# Fitting an antibody to a polar helix on Veg protein

This site on the Veg protein from Clostridia is largely a helix rich in charged and polar side chains, flanked by loops and short stretches of strand. Water already serves such groups well, so an antibody Fv that covers them must make up for the water it displaces. Every structure and binding outcome here is computed from models of the complex, and none is measured.

Target: MENMKTIASIKRNIQDHVGDKVTLKANGGRKKVLINNGIIESAHPSIFVVRLDSEDQRTVSYSYSDVLTKTVQLDFSL

Starting antibody: VH: EVTLKESGPALVKPTQTLTLTCTFSGFSLATSGTGAGWIRQPPGKALEWLANIYQLDEKRYNPSLKNRLTISKDTSKNQVVLTMTNMDPVDTATYYCARTRRGAFMVWGQGTMVTVSS VL: DIQMTQSPSSLSASVGDRVTITCLASEDILNYLAWYQQKPGKAPKLLIYAASTLQSGVPSRFSGSGSGTDYTLTISSLQPEDFATYYCQQSFDMSLTFGGGTKVEIK

In silico complex, binder last:
């Protein structure tokens, strides 16, 4: 995702990976980094939803600007 | 099984507008994560990307053809439509539609030959 | 636009040969690269996406490698049915581009 410099590029890339495995690296406030595996469950005009590979199978959502600002980082290498 | 089929005129006169329709079968365009694109190939020449449309209705066009292309989708008819204006004999090609995913064209239609001549 | 330079433009090889085809991108495309096979009169078929991931149903003699700007498609043991033209395609940029193609002929 290193050259994804626009909302449009980020949005295209995430739409293209709905249903795919992803690794999330996210800021957790005072605790610096949360790393989770999951699946891109859905993409919407302003946000996308990830289903985490956790015991409770919970979902989290992020805005596309969260990716732009690197508040969350995505890796689709798997 | 997902299949795509292109339809439209086989012959177009110079300056006319070409309209091509891609019909999806075995898969709904309304399904999350679905994108589509159009690619052409002049006889004996390389593949050339024309346009993509993504799930959220975001559209991308080949910059050299941007002023001539319009892509749209109609999920109720399960179709993607390409319009190309001001056709010229150099636009003679086989036109393919394809389902895009993971940065690639995963499933292709059989293609439709469009000849542009007087 | 990202230019994709594909080489060679054509080659001839015998059944059982190891064949390599290269694509050179004008800038780093971070493994956003796909390979296609096209037989005469037919639509292209996806072989490899994400530079090295083999598409389902594609024989294991096909493999993709490379990174950055330099990418390679390898056929480890050429078969008669591999007579085709092969194309690379980048999807890193919002403007997708194909290589010029490599025609593989079987001796």
């Amino acid at each position: 995702m290193e050259n994804m410099k626009t909302i449009a590029s980020i949005k295209r890339n995430i739409q293209d990976h709905v249903g795919d495995k992803v690794t999330l690296k996210a800021n957790g406030g005072r605790k610096k980094v949360l790393i989770n595996n999951g699946i891109i469950e859905s993409a919407h005009p302003s946000i996308f939803v990830v289903r985490l590979d956790s015991e409770d199978q919970r979902t989290v959502s992020y805005s596309y600007s969260d990716v732009l600002t690197k508040t969350v980082q995505l890796d689709f290498s798997l | 099984e997902v299949t795509l089929k292109e339809s439209g005129p086989a012959l177009v006169k110079p300056t006319q507008t070409l309209t091509l329709t891609c019909t999806f079968s075995g898969f709904s365009l309304a399904t999350s994560g679905t994108g589509a694109g159009w690619i052409r190939q002049p006889p004996g020449k390389a593949l050339e990307w024309l346009a993509n449309i993504y799930q959220l209705d975001e559209k991308r066009y080949n910059p050299s053809l941007k002023n001539r292309l319009t892509i749209s989708k109609d999920t109720s008819k399960n179709q993607v439509v390409l319009t190309m204006t001001n056709m010229d004999p150099v636009d003679t090609a086989t036109y393919y539609c394809a389902r895009t995913r993971r940065g690639a064209f995963m499933v292709w239609g059989q293609g439709t030959m469009v000849t542009v001549s007087s | 636009d990202i230019q994709m330079t594909q080489s060679p433009s054509s080659l001839s090889a015998s059944v059982g040969d190891r064949v390599t085809i290269t694509c050179l991108a004008s800038e780093d495309i971070l493994n956003y690269l796909a390979w296609y096979q096209q037989k005469p009169g037919k639509a292209p078929k996806l072989l490899i996406y994400a530079a090295s991931t083999l598409q389902s149903g594609v024989p294991s003699r096909f493999s993709g490698s490379g990174s950055g700007t330099d990418y390679t498609l390898t056929i480890s043991s050429l078969q008669p049915e591999d007579f085709a033209t092969y194309y690379c395609q980048q999807s890193f940029d919002m403007s997708l581009t194909f290589g010029g193609g490599t025609k593989v002929e079987i001796k």

Residues are numbered sequentially along each chain. Each step makes one replacement in the incumbent, the best design so far.

## The CDR3 loops along the helix

What does light-chain M94Y do in CDR-L3? It is expected to hurt, so the starting design stays. Methionine lies against target S9 and R12, whereas the tyrosine variant cannot be placed reliably on the target. A rigid ring may be too bulky here.

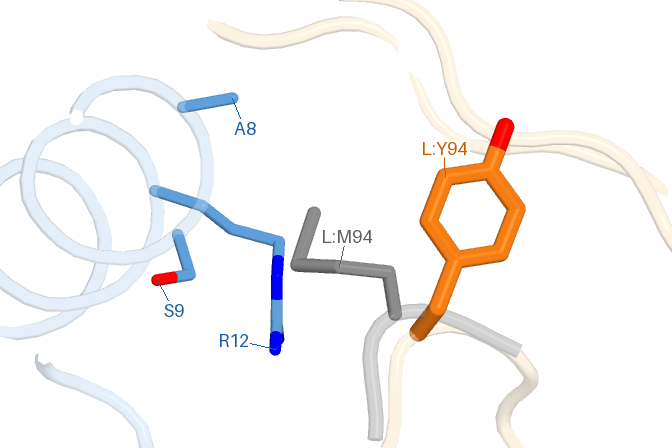
Light-chain M94Y, with the old side chain in gray, the new one in orange, and target A8, S9 and R12 in blue. Only one of the repeated predictions is pictured each time, with dashes for its possible hydrogen bonds; the text counts only contacts that most of the models share.

How does heavy-chain R102K fare in CDR-H3? It comes out behind in the prediction and is dropped. Arginine forms a salt bridge with target D20 and rests against H17, while its backbone bonds to that of D16. Lysine yields no dependable model, which suggests that the reach or flat shape of arginine matters beyond its charge.

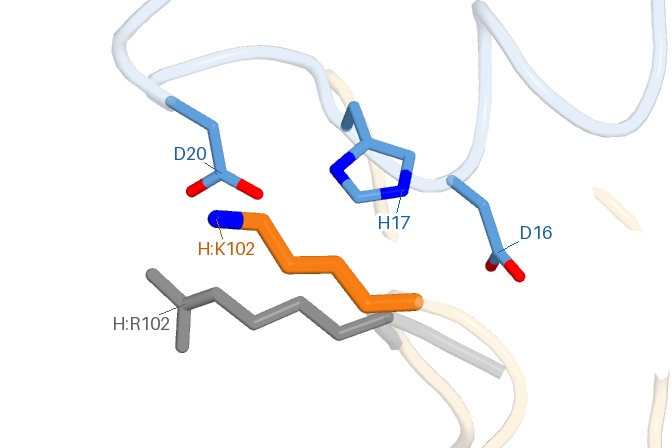
Heavy-chain R102K, overlaid on the earlier pose, with target D16, H17 and D20.

What about light-chain M94L? This is a far better predicted binder and becomes the incumbent. Leucine sits against target A8 and R12, where methionine meets S9 and R12. Nearby, light-chain F92 gains contact with target K5, and the light-chain D93 backbone bonds to target R12. A compact, branched side chain apparently seats the loop better than methionine or tyrosine.

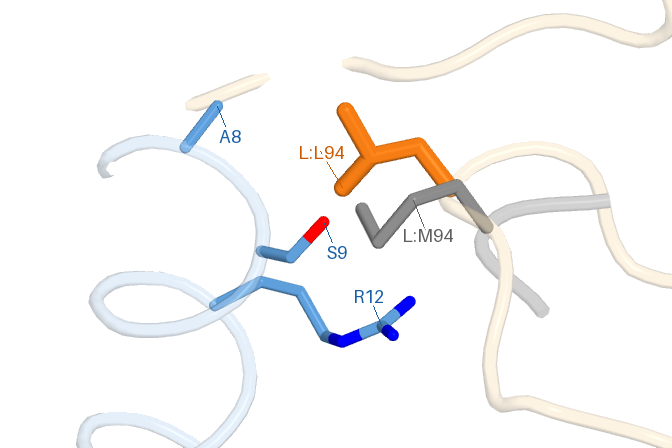
Light-chain M94L beside target A8, S9 and R12.

## CDR-H1 and CDR-H2

What follows from heavy-chain S32N in CDR-H1? The replacement is predicted to be neutral, and serine stays. Serine grazes target V18 and E41, and asparagine merely brushes S42 and A43. Heavy-chain Q55 gains contact with target Q15, to no evident benefit.

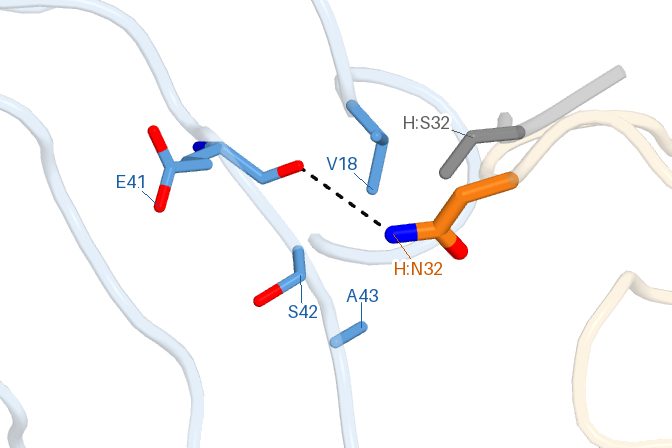
Heavy-chain S32N near target V18, E41, S42 and A43.

What happens when heavy-chain E58K reverses a charge in CDR-H2? The result is computed to be strongly unfavorable and is discarded. Glutamate lies along target K11, forms a salt bridge with it and hydrogen-bonds to Q15. The variant has no trustworthy placement, but repulsion from target K11 is a likely cause.

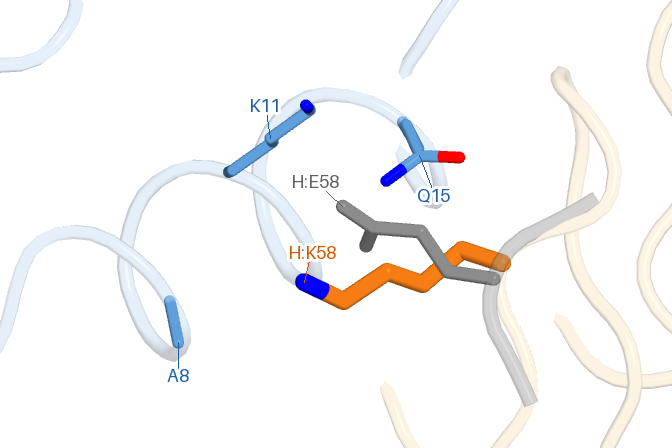
Heavy-chain E58K, overlaid on the earlier pose, with target A8, K11 and Q15.

How does heavy-chain L56V compare? It is expected to hurt badly, so leucine remains. Leucine nestles among target Q15, A43 and H44, with its backbone bonded to Q15. The valine complex is uncertain, and a shorter side chain probably cannot fill that patch.

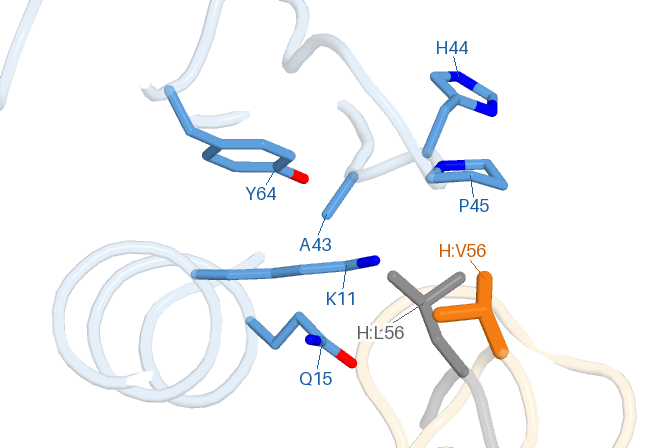
Heavy-chain L56V with target K11, Q15, A43, H44, P45 and Y64.

What does shortening the acid with heavy-chain E58D do? It is predicted to be beneficial and is carried forward. Aspartate keeps the hydrogen bond to target Q15 but loses the packing and salt bridge with K11, while heavy-chain R102 settles against target D20. These contacts do not readily explain the gain.

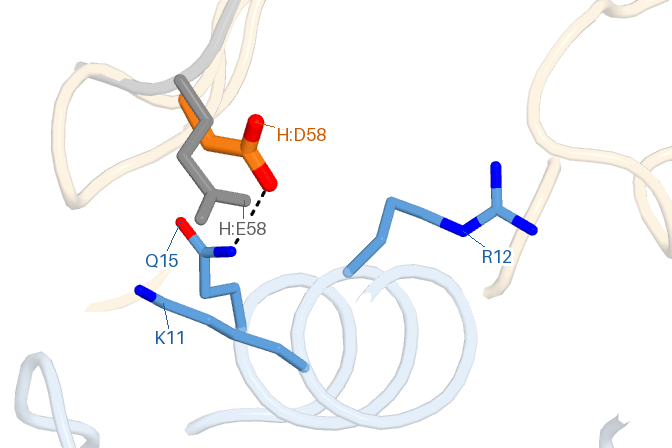
Heavy-chain E58D beside target K11, R12 and Q15.

Where does heavy-chain Y54N leave the design? It falls far behind in the prediction, and tyrosine is kept. The ring lies against target R12 and D16, while the asparagine variant finds no convincing arrangement. The small amide presumably offers too little surface to replace it.

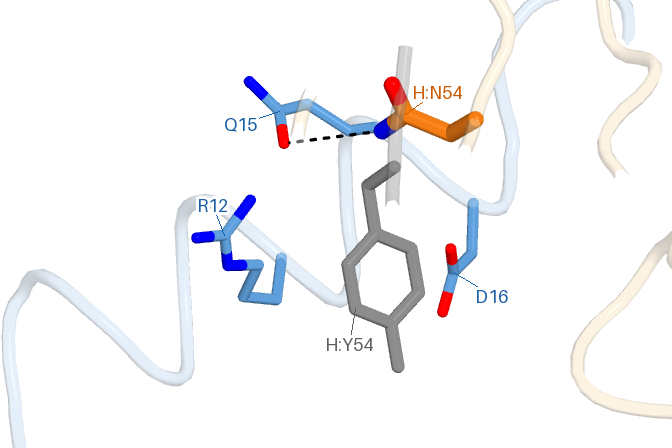
Heavy-chain Y54N with target R12, Q15 and D16.

And heavy-chain Q55H, next door? This is a poorer predicted binder, so the incumbent stands. Glutamine hydrogen-bonds to the backbone of target A43, whereas histidine only skims Q15. The stiffer ring may be unable to put a donor in the same spot.

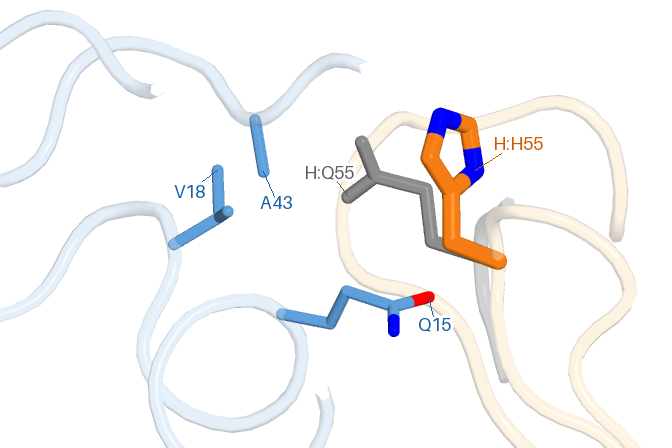
Heavy-chain Q55H near target Q15, V18 and A43.

## The light-chain loops

What is the effect of light-chain T53S in CDR-L2? It is computed to make little difference and is not kept. Threonine has only glancing contact with target L78, and serine has no lasting contact. Elsewhere, heavy-chain T100 bonds to target D16 and light-chain Y32 meets target N13, without a net gain.

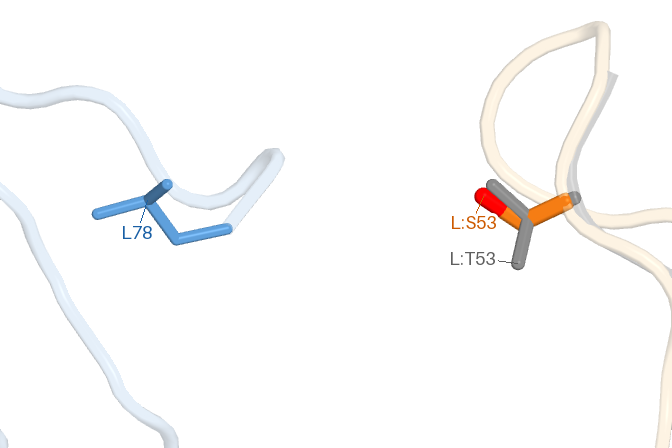
Light-chain T53S near target L78.

How does light-chain L30R fare in CDR-L1? It comes out about level in the prediction, and leucine stays. Leucine touches target N3, while arginine brings a positive charge close to K5. Light-chain E27 also loses its salt bridge with target K5, and light-chain Y32 its contact with target M4. The contacts leave it unclear why this costs so little.

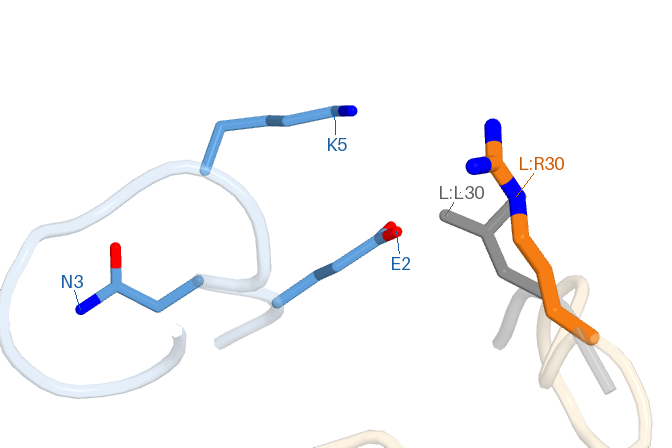
Light-chain L30R with target E2, N3 and K5.

What comes of light-chain L96W in CDR-L3? It is predicted to be deleterious and is set aside. Tryptophan presses against target R12, which leucine scarcely reaches, and light-chain Y32 gains contact with target N13. However, heavy-chain Q55 loses its bond to the target A43 backbone. The extra bulk may shift the antibody enough to disturb the other chain's fit.

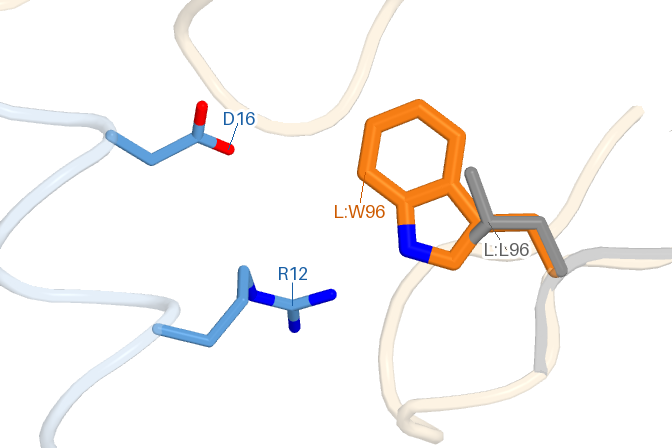
Light-chain L96W beside target R12 and D16.

What about light-chain S91K in the same loop? It is expected to hurt severely, so serine is retained. Serine's backbone hydrogen-bonds to target R12, and no reliable complex emerges with lysine. A long, positive side chain plausibly crowds or repels that arginine.

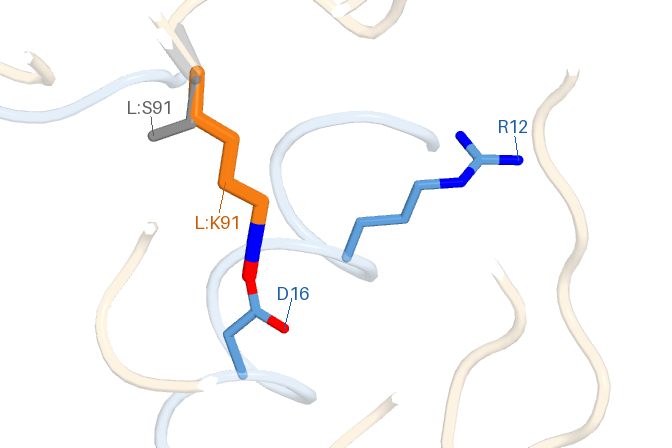
Light-chain S91K with target R12 and D16.

## The heavy-chain face and its rim

How does heavy-chain D58T compare with the incumbent? It is a much poorer predicted binder, and aspartate stays. Aspartate hydrogen-bonds to target Q15, while the threonine variant's position is uncertain. Taken with the lysine result, this suggests that the position needs a negative charge near target K11 and R12.

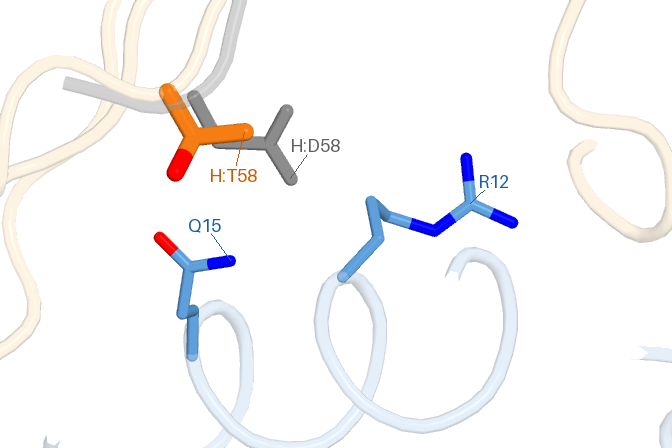
Heavy-chain D58T, overlaid on the earlier pose, with target R12 and Q15.

What does heavy-chain R60Y do in CDR-H2? It is computed to be favorable and joins the incumbent. Arginine hardly reaches target A8, whereas tyrosine lies against R12. Heavy-chain D58 gains a salt bridge with target K11, and heavy-chain T100 a hydrogen bond to target D16. Both the added ring and the removal of a positive charge near this basic patch may contribute.

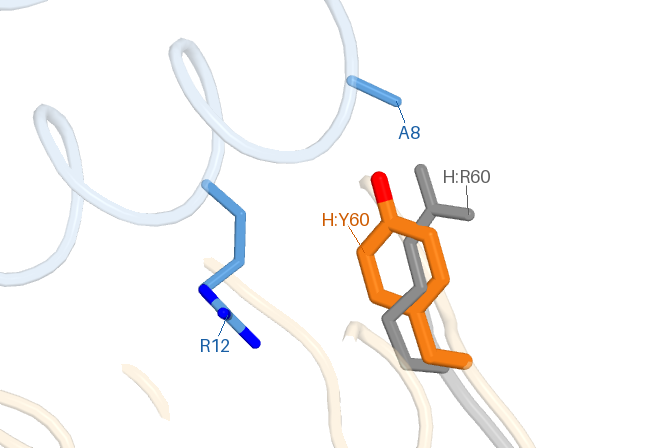
Heavy-chain R60Y beside target A8 and R12.

What happens with heavy-chain Y54D? The variant comes out behind in the prediction and is dropped. Tyrosine covers target R12 and Q15, while aspartate touches and hydrogen-bonds to Q15 alone. The light-chain L94 backbone gains a bond to target R12, but heavy-chain D58 and T100 lose theirs to target Q15 and D16, and heavy-chain R102 loses its packing against target D20. As with asparagine, a small polar group seems a poor substitute for the ring.

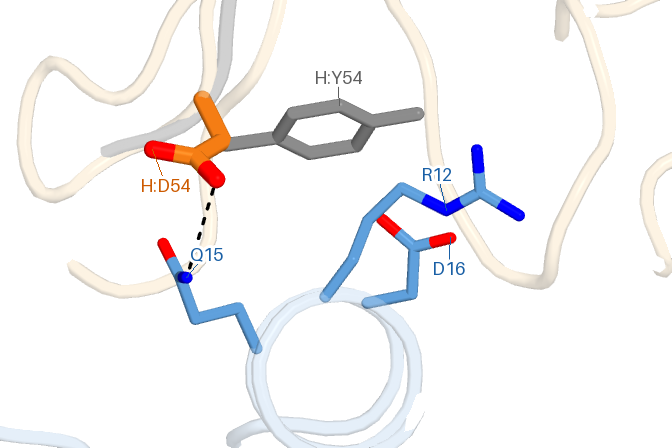
Heavy-chain Y54D with target R12, Q15 and D16.

What does an acid do in CDR-H1, as heavy-chain S32D? It is predicted to be neutral, leaving the incumbent unchanged. Serine skirts target V18, E41 and S42, and aspartate holds no steady contact, although heavy-chain Q55 gains contact with target Q15. The position appears too peripheral for either aspartate or asparagine to matter.

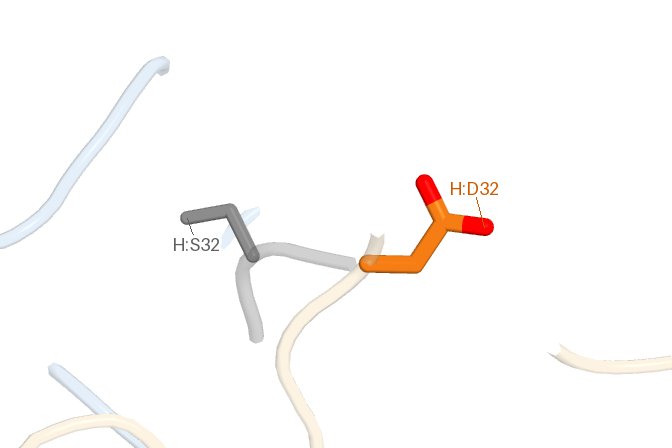
Heavy-chain S32D, with the old binder overlaid on the new pose and no target residue close enough to draw.

## The interface as a whole

The best design of the series carries light-chain M94L with heavy-chain E58D and R60Y. It is a far better predicted binder than the start, and its interface is modelled with confidence.

Its sequence: VH: EVTLKESGPALVKPTQTLTLTCTFSGFSLATSGTGAGWIRQPPGKALEWLANIYQLDDKYYNPSLKNRLTISKDTSKNQVVLTMTNMDPVDTATYYCARTRRGAFMVWGQGTMVTVSS VL: DIQMTQSPSSLSASVGDRVTITCLASEDILNYLAWYQQKPGKAPKLLIYAASTLQSGVPSRFSGSGSGTDYTLTISSLQPEDFATYYCQQSFDLSLTFGGGTKVEIK

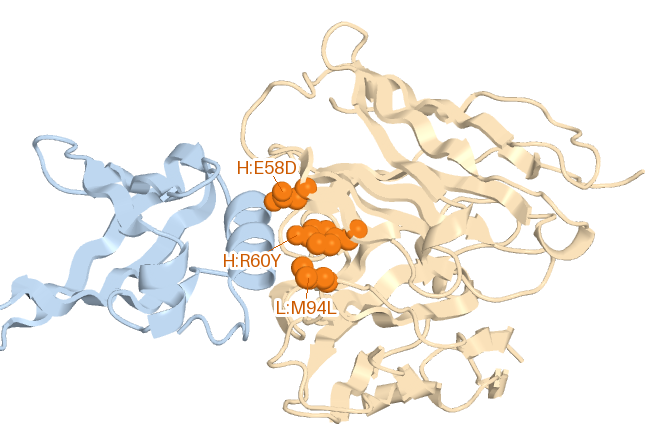
The whole final complex, with the target in pale blue, the binder in pale orange and side chains that differ from the start as orange spheres.

What does this target want from a binder? Around target R12, the predictions favor uncharged packing from tyrosines at heavy-chain 54 and 60 and leucine at light-chain 94, along with backbone hydrogen bonds from light-chain S91 and D93. Near target K11 and Q15 they favor an acid at heavy-chain 58, preferably aspartate. The patch from target A43 to P45 suits leucine at heavy-chain 56, with glutamine at heavy-chain 55 bonding to the target backbone. Heavy-chain R101 and R102 pair with target D20, and at heavy-chain 102 arginine is preferred to lysine.

The predictions disfavor lysine at heavy-chain 58 or light-chain 91, threonine at heavy-chain 58, large rings at light-chain 94 or 96, histidine at heavy-chain 55, and smaller side chains at heavy-chain 54 or 56. The replacements tried at the rim, at heavy-chain 32 and light-chain 30 and 53, are expected to change little.